Q: The target is sex-regulated protein janus-A from Ditrysia, or possibly one domain of it: MASAANVPVVDIDPEGVFKYILINLYDKNRSESEPQKVLVRGYKRCNYHSDIFDEVQAKLSPLDCEPLGGGRISHDAENKKIHIYGYSQGYGKADHEITAKLVKEAYPAYTITISDEGLPPPPACPCK

The starting design is a 94-residue minibinder: QSFLDISDEEFEEMLEDIKENQLERLAARASTPEDYRARVEKELEWEFHKLFRDVRRAYYKANGLPDDDDDAYDEAIHELFEANKPEMLDFLLQ

Structure prediction before any mutation:
């Protein structure tokens, strides 16, 4: 089943602080220039943003994935709060407003907040 | 593992792979020539970082070491990327 329609928009760990990426999902049979869906993926088991991307791309083959940027998510299930912030050194800062909208649809009872105070996009040194 | 352990051959293979296999996709998705250049630059940056991380990860795995984030190593890779970016982009955008 290589259909974008069956791919969940949001798939993130149920609790904790972890890296996330925002992803364009393409079905080349439908359009090479228009994504079918935008995805949010984040897993504590992944040390790097690229680990998340590699895992997602392998799982969704032959659909094509394109990173749109990354950050971090703090998922506080006890208090039903999700905070979205930060950036990825390699992929840049995701548009956290987009991520918040998508996460709110998946977690409608949650308080979703973002921080736009994160570091500027690369090429500035991300370690500051 | 040394920051400079990547062979010229591995580096050239990365650039040729982008040129042969990625540019058509990036062009199809770009809305303007400026957007195309930005997409090529971002793809190059991602592949550059990934090349160095893959080499380091392989070394750490072979030696039983944890593969943790290393801000100093990532910063050094970024500085090397910026220093070589004009030449790499010239090759890709010929």

What does the site look like?

A: The structures and binding effects here are all computed predictions, not measurements. The target offers two acidic patches, Asp51 and Asp54 on a helix and Asp64 and Glu66 on a strand, along with the loop residues Tyr48, Gln89, Gly90 and Tyr91. The binder meets the acids with arginines and a lysine from its first two helices, while the loop after helix 2 lies against target Tyr48. Every mutation is in the binder, and each variant is compared with the parent sequence, the best design up to that point.

Q: Would a variant with Arg25 to Asn, Asp74 to Phe and Glu82 to Ile be predicted to bind weaker than the starting design, or stronger?

A: Weaker, most likely. In the parent, Arg25 on helix 1 forms a salt bridge with target Glu66, while on helix 3 Asp74 rests against target Gln89 and Glu82 grazes target Pro123. The variant cannot be placed reliably, so losing the charge pair is only a possible cause.

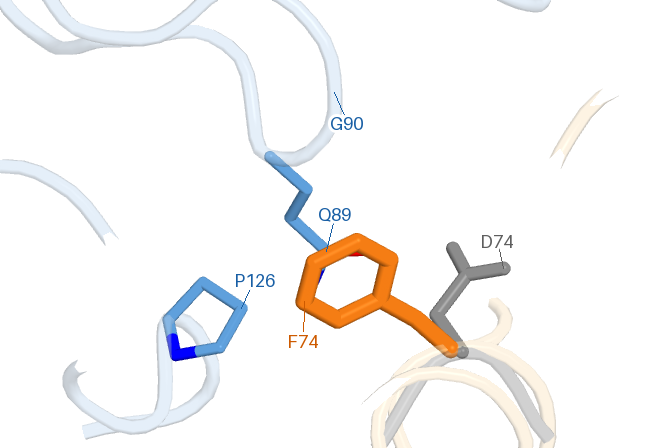
Asp74 to Phe, overlaid on the parent's pose near target Gln89, Gly90 and Pro126, with the old side chain gray, the new one orange and target residues blue. Dashes in these pictures mark polar contacts in a single prediction; the discussion ignores those that don't recur across predictions.

Q: What is your best estimate of whether Lys50 to Arg strengthens, weakens or preserves binding?

A: It strengthens it greatly, by this estimate, and is carried forward. This helix 2 position keeps its salt bridge to target Asp54, but the binder shifts. Its Arg25 gains a salt bridge to target Asp64, and its Arg53 and Arg56 hydrogen-bond to the target's Ser50 backbone and Tyr48 respectively, while its Asp68 loses a backbone bond to that tyrosine. Arginine's broader charged group may hold the acid in a geometry that suits these neighbors.

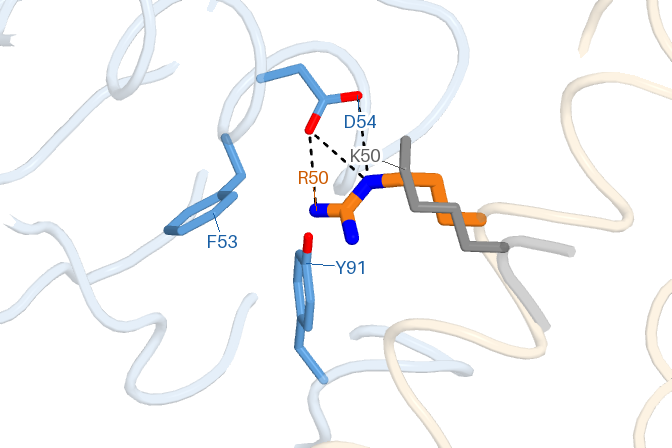
Lys50 to Arg, with target Phe53, Asp54 and Tyr91.

Q: Could Glu45 to Lys with Asp70 to Ser give the binder a tighter predicted hold?

A: Yes, a tighter hold is predicted, and both mutations stay. Glu45 on helix 2 only brushes target Gln89 and Gly90, whereas lysine hydrogen-bonds to the backbone of the first and lies against the second. Loop position 70 has no stable contact either way. Shedding negative charge may also suit this acidic site, though the two effects cannot be separated.

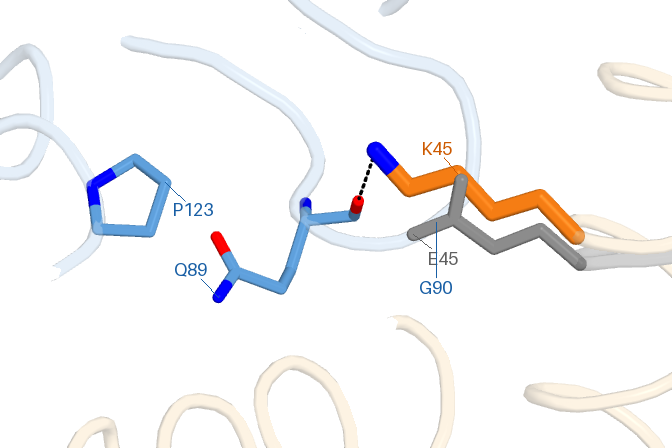
Glu45 to Lys, with target Gln89, Gly90 and Pro123.

Q: Will Arg39 to Tyr and Arg50 to Gln let the modelled binder engage the target more strongly?

A: No, far less strongly, according to the prediction. These helix 2 arginines pair with target Glu66 and Asp54 respectively, and the variant has no dependable pose. Neutral replacements probably weaken the modelled attachment to both acidic patches at once.

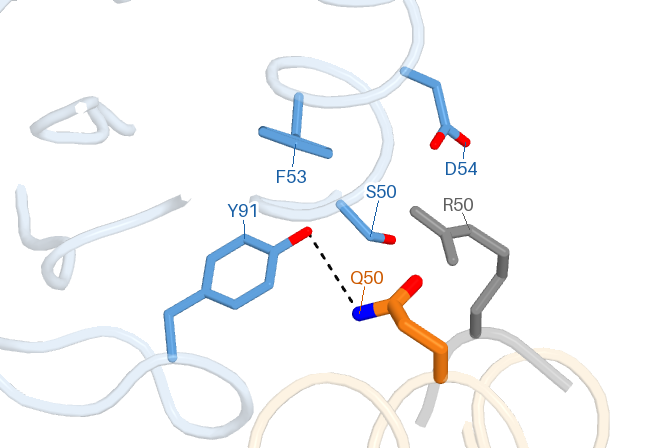
Arg50 to Gln, with target Ser50, Phe53, Asp54 and Tyr91.

Q: Would Trp46 to Ala, His49 to Phe and Asp74 to Glu make predicted binding weaker or stronger?

A: Stronger, most likely, and this becomes the parent sequence. On helix 2, Trp46 lies against target Glu66, Pro67 and Tyr91, while alanine reaches only the tyrosine. Phe49 keeps the histidine's contacts with target Gln89 and Gly90, Glu74 stays on that glutamine, and binder His78 leaves target Pro123. The contacts do not explain the gain, though phenylalanine may cover the target loop better.

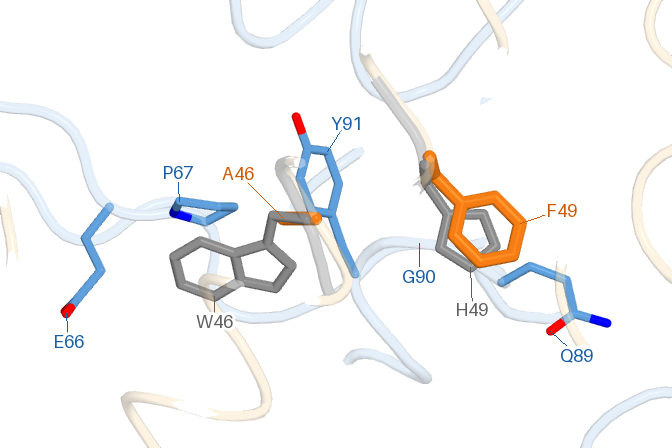
Trp46 to Ala and His49 to Phe, with target Glu66, Pro67, Gln89, Gly90 and Tyr91.

Q: Do you estimate that Ala28 to Arg with Arg53 to Ala strengthens, weakens or preserves binding?

A: It weakens it sharply, by this estimate. Arg53 on helix 2 bridges target Asp51 and Asp54, hydrogen-bonds to target Ser50 and leans on target Tyr48; alanine keeps only the tyrosine contact. On helix 1, position 28 goes from grazing target Glu32 and Ser33 to pairing with target Asp64. The binder shifts, however, and its Arg29 and Arg57 lose salt bridges to target Glu66 and Asp51. The new pair apparently cannot make up for that.

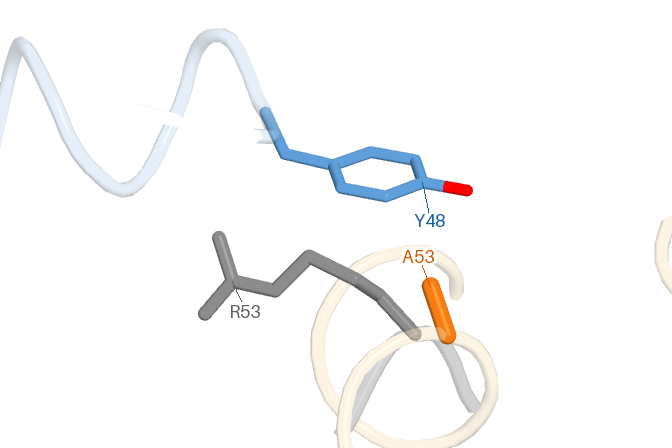
Arg53 to Ala beside target Tyr48, with the parent overlaid on the new pose.

Q: Could Arg53 to Leu alone tighten the computed hold?

A: No, a looser hold is expected. Leucine still touches target Tyr48 but cannot bond to the target's Ser50, Asp51 or Asp54. This suggests that the arginine's charged tip matters beyond simply filling space.

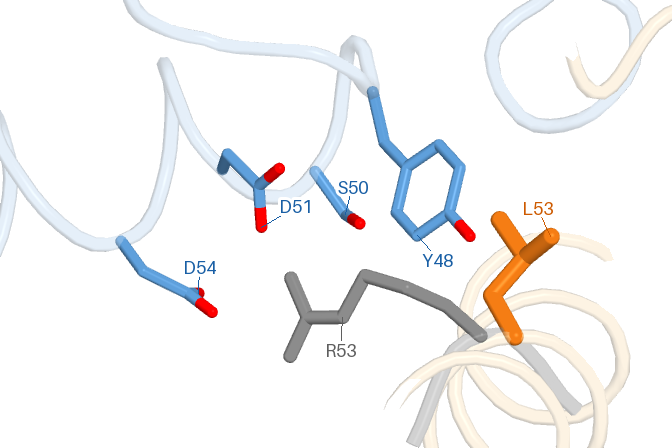
Arg53 to Leu, with target Tyr48, Ser50, Asp51 and Asp54.

Q: Is Ala46 to Leu expected to let the binder engage more strongly?

A: No, less strongly, as modelled. Leucine adds target Pro67 to the existing Tyr91 contact, and binder Lys42 gains a bond to that proline's backbone. But the salt bridges from binder Arg29 to target Glu66 and from binder Asp69 to target Lys19 disappear. Extra bulk may improve local packing while disturbing charge pairs elsewhere.

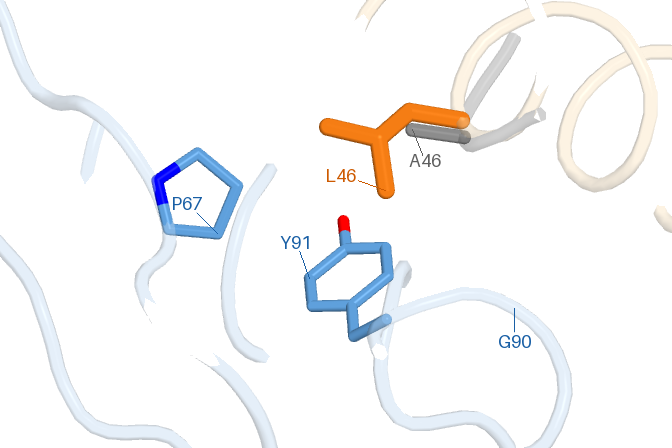
Ala46 to Leu, with target Pro67, Gly90 and Tyr91.

Q: Would a variant with Arg29 to Tyr and Phe49 to Met be expected to bind weaker than the parent sequence, or stronger?

A: Much weaker, most likely. Arg29 on helix 1 pairs with the target's Asp64 and Glu66, bonds to its Glu32 backbone and rests on its Tyr26, while Phe49 covers target Gln89 and Gly90. No trustworthy pose emerges for the variant. The lost charge is a plausible cause, but methionine may contribute.

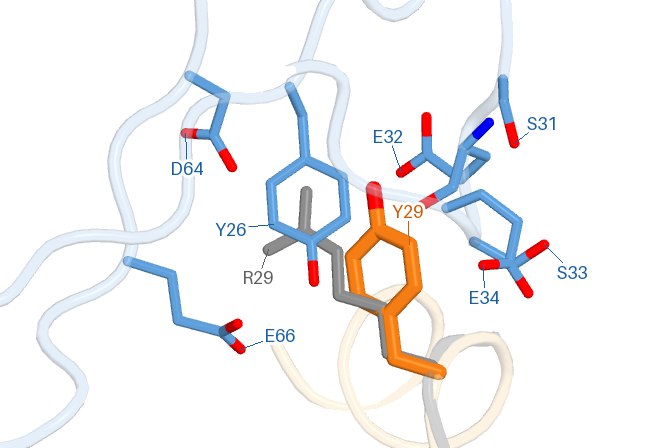
Arg29 to Tyr, overlaid on the parent's pose near target Tyr26, Glu32, Asp64 and Glu66.

Q: What is your estimate for Asp68 to Lys, Tyr73 to Val, Leu80 to Ile and Asn84 to Gln together?

A: They strengthen binding, by this estimate, and all are carried forward. Loop position 68 only skims target Tyr48 before and after, and the others, on helix 3, make no lasting target contact. Elsewhere, binder His78 gains packing and a hydrogen bond with target Gln89, and binder Arg56 replaces Arg57 against target Tyr48. The benefit may be indirect, and no single mutation can be credited.

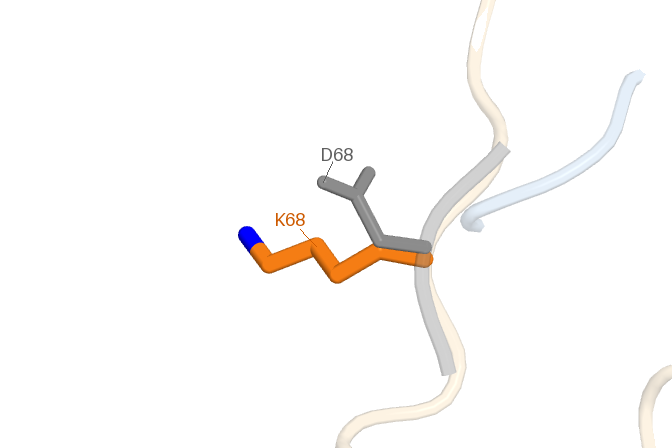
Asp68 to Lys, with no target residue close enough to draw.

Q: Could Asp67 to Trp, Asp71 to Glu and Glu74 to Asp give a tighter modelled hold?

A: No, the predicted hold is far looser. In the binder's loop, Asp67 hydrogen-bonds to target Tyr48 and, through its backbone, to target Asn47. Tryptophan touches both but bonds to neither. On helix 3, position 71 loses a marginal contact with target Arg72, and Asp74 stays on target Gln89, although binder His78 loses its hydrogen bond there. Packing seems a poor substitute for these polar contacts.

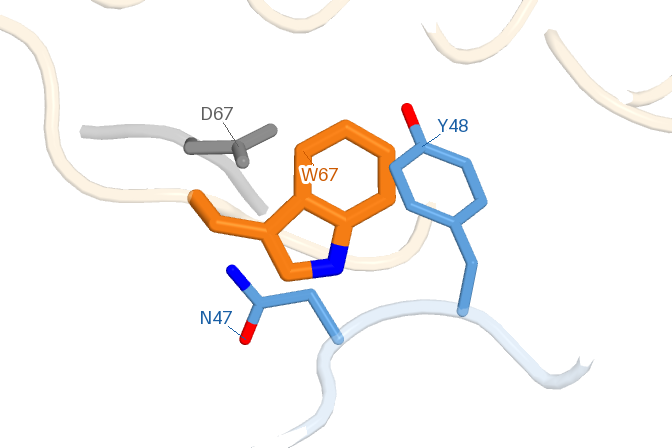
Asp67 to Trp, with target Asn47 and Tyr48.

Q: Will Arg50 to Met, Arg56 to Ile, Asp67 to Ala and Glu74 to Lys let the modelled binder engage more strongly?

A: No, it is expected to engage far less strongly. In the parent, Arg50 pairs with target Asp54, Arg56 and Asp67 hold target Tyr48, and Glu74 meets target Gln89. The variant's placement is too uncertain to assign blame, though methionine cannot form the salt bridge, nor alanine the side-chain hydrogen bond.

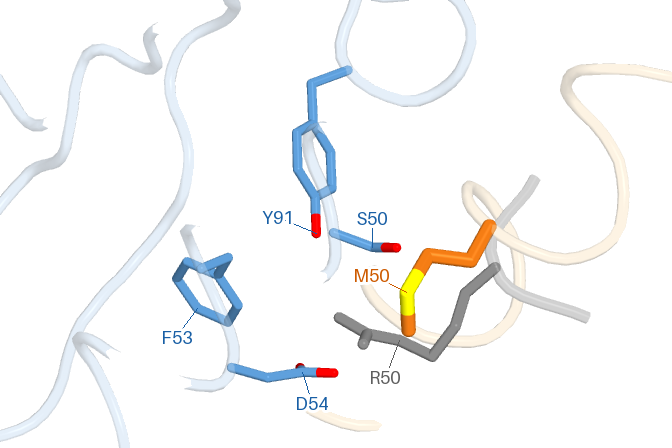
Arg50 to Met, with target Ser50, Phe53, Asp54 and Tyr91.

Q: Would Arg29 to Tyr by itself make predicted binding weaker or stronger?

A: Weaker, most likely. Tyrosine offers a hydrogen bond to target Asp64 in place of arginine's salt bridges to the target's Asp64 and Glu66 and its contacts with Tyr26 and Glu32. With the mutation isolated, the case for a positive charge facing this acidic strand is firmer.

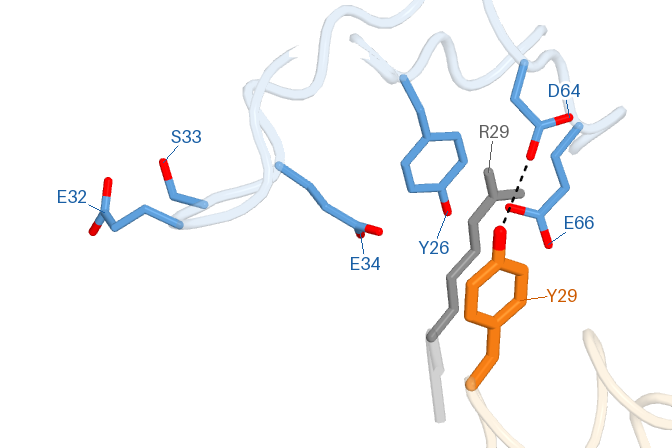
Arg29 to Tyr, with target Tyr26, Glu32, Asp64 and Glu66.

Q: Do Glu12 to Phe, Arg29 to Gln, Glu74 to Asp and Glu79 to Leu strengthen, weaken or preserve computed binding?

A: They weaken it greatly, by this estimate. Glu12 on helix 1 and Glu79 on helix 3 have no regular target partner in the parent, while Glu74 touches target Gln89. The variant finds no convincing pose. Neutralizing Arg29 is a reasonable suspect, since glutamine cannot replace its salt bridges, but the other mutations may share responsibility.

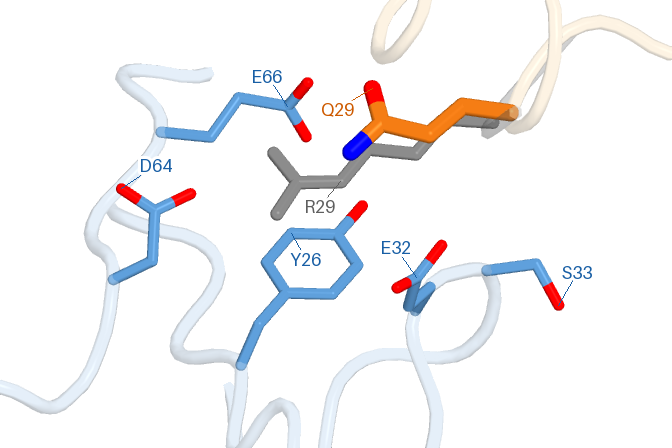
Arg29 to Gln, overlaid on the parent's pose near target Tyr26, Glu32, Asp64 and Glu66.

Q: Could Arg56 to Ile, Asp69 to Asn and His78 to Met tighten the predicted hold?

A: No, the computed hold stays similar, and the parent sequence is unchanged. Ile56 largely withdraws from target Tyr48, and Met78 touches target Gln89 without histidine's hydrogen bond. In the loop, Asn69 gives up the salt bridge to target Lys19 but bonds to the backbone of target Asn47, while binder Asp67 moves its hydrogen bond from target Tyr48 to Asn47. The gains and losses may roughly cancel.

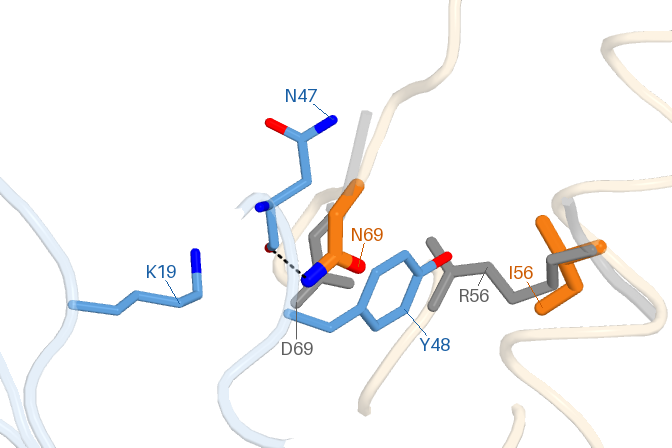
Asp69 to Asn and Arg56 to Ile, with target Lys19, Asn47 and Tyr48.

Q: Is Arg53 to Ile expected to let the binder engage more strongly?

A: No, far less strongly, by prediction. Like leucine, isoleucine keeps target Tyr48 but loses the target's Ser50, Asp51 and Asp54. Salt bridges from binder Arg29 to target Glu66 and binder Asp69 to target Lys19 also go. New hydrogen bonds from binder Ser70 to target Lys19 and Asn47 seem too little to compensate.

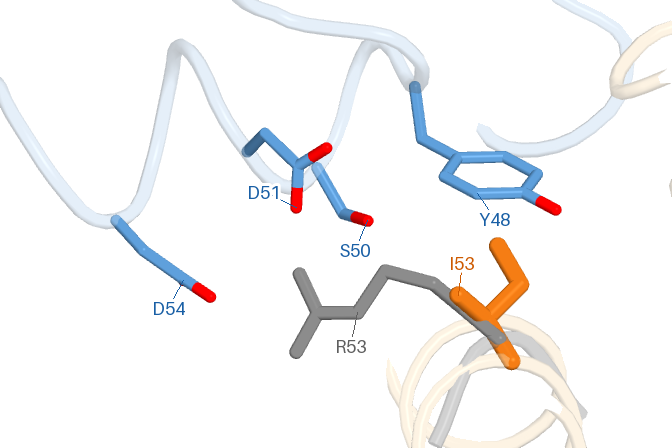
Arg53 to Ile, with target Tyr48, Ser50, Asp51 and Asp54.

Q: Would Ala46 to Leu, in the current parent sequence, make predicted binding weaker or stronger?

A: Weaker, most likely. Leucine again reaches target Pro67 as well as Tyr91, and binder Arg29 again loses target Glu66. The repeat suggests that leucine here interferes with that salt bridge.

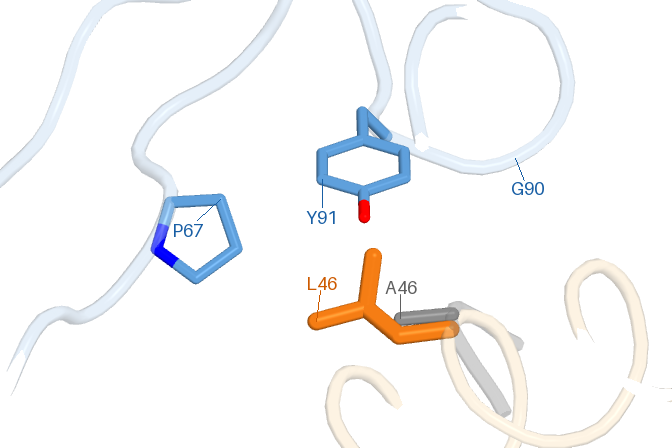
Ala46 to Leu, beside target Pro67, Gly90 and Tyr91.

Q: What is your best estimate for Arg39 to Glu with Tyr60 to Ile?

A: Binding weakens greatly, by this estimate. Both sit on helix 2, where Arg39 pairs with target Glu66 and Tyr60 hardly reaches target Tyr48. The variant has no reliable pose, but setting one acid opposite another would plausibly turn attraction into repulsion.

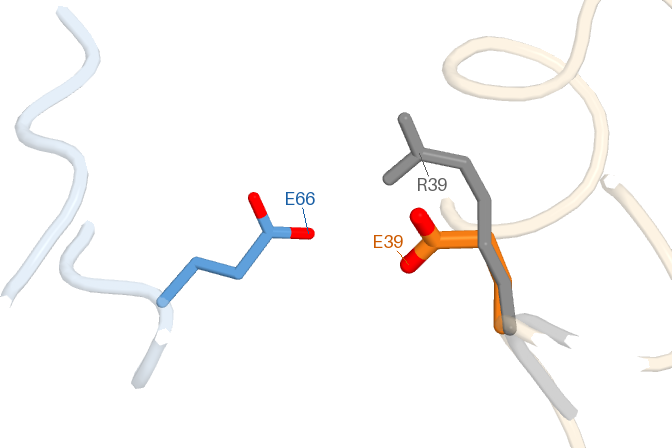
Arg39 to Glu, overlaid on the parent's pose near target Glu66.

Q: Which design comes out best overall?

A: The one combining Glu45 to Lys, Trp46 to Ala, His49 to Phe, Lys50 to Arg, Asp68 to Lys, Asp70 to Ser, Tyr73 to Val, Asp74 to Glu, Leu80 to Ile and Asn84 to Gln. It is predicted to bind far better than the start, with a confidently modelled interface.

Its sequence is: QSFLDISDEEFEEMLEDIKENQLERLAARASTPEDYRARVEKELKAEFFRLFRDVRRAYYKANGLPDKDSDAVEEAIHEIFEAQKPEMLDFLLQ

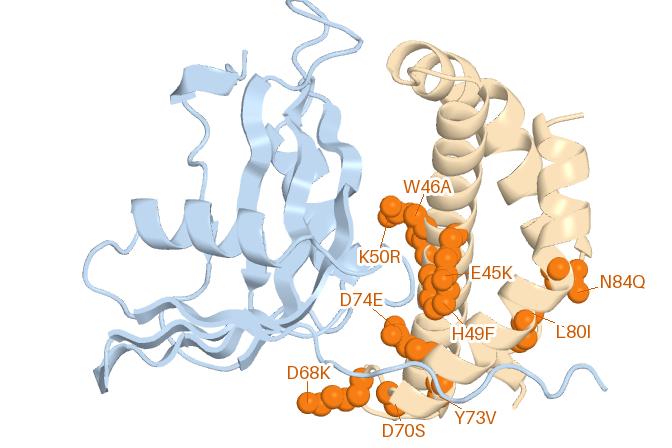
The whole final complex, with the target pale blue, the binder pale orange and side chains that differ from the start as orange spheres.

Q: What does this target want from a binder?

A: The predictions favor arginines facing both acidic patches: binder Arg29 and Arg39 at the target's Asp64 and Glu66 strand, and binder Arg50, Arg53 and Arg57 at its Asp51 and Asp54 helix. Single mutations support positions 29, 50 and 53 most directly, and at 50 even lysine falls well short.

Around those anchors, they favor a small residue at binder position 46 against target Tyr91, with alanine preferred to leucine. The best design also lines target Gln89 with Lys45, Phe49, Glu74 and His78, and meets the target's Lys19, Asn47 and Tyr48 with a polar loop carrying Asp67 and Asp69. That evidence comes from combined mutations, and binder positions 56, 69 and 78 appear to tolerate some change.

The predictions argue against neutralizing or reversing the anchoring charges, and against adding bulk that gains packing at the expense of salt bridges or hydrogen bonds.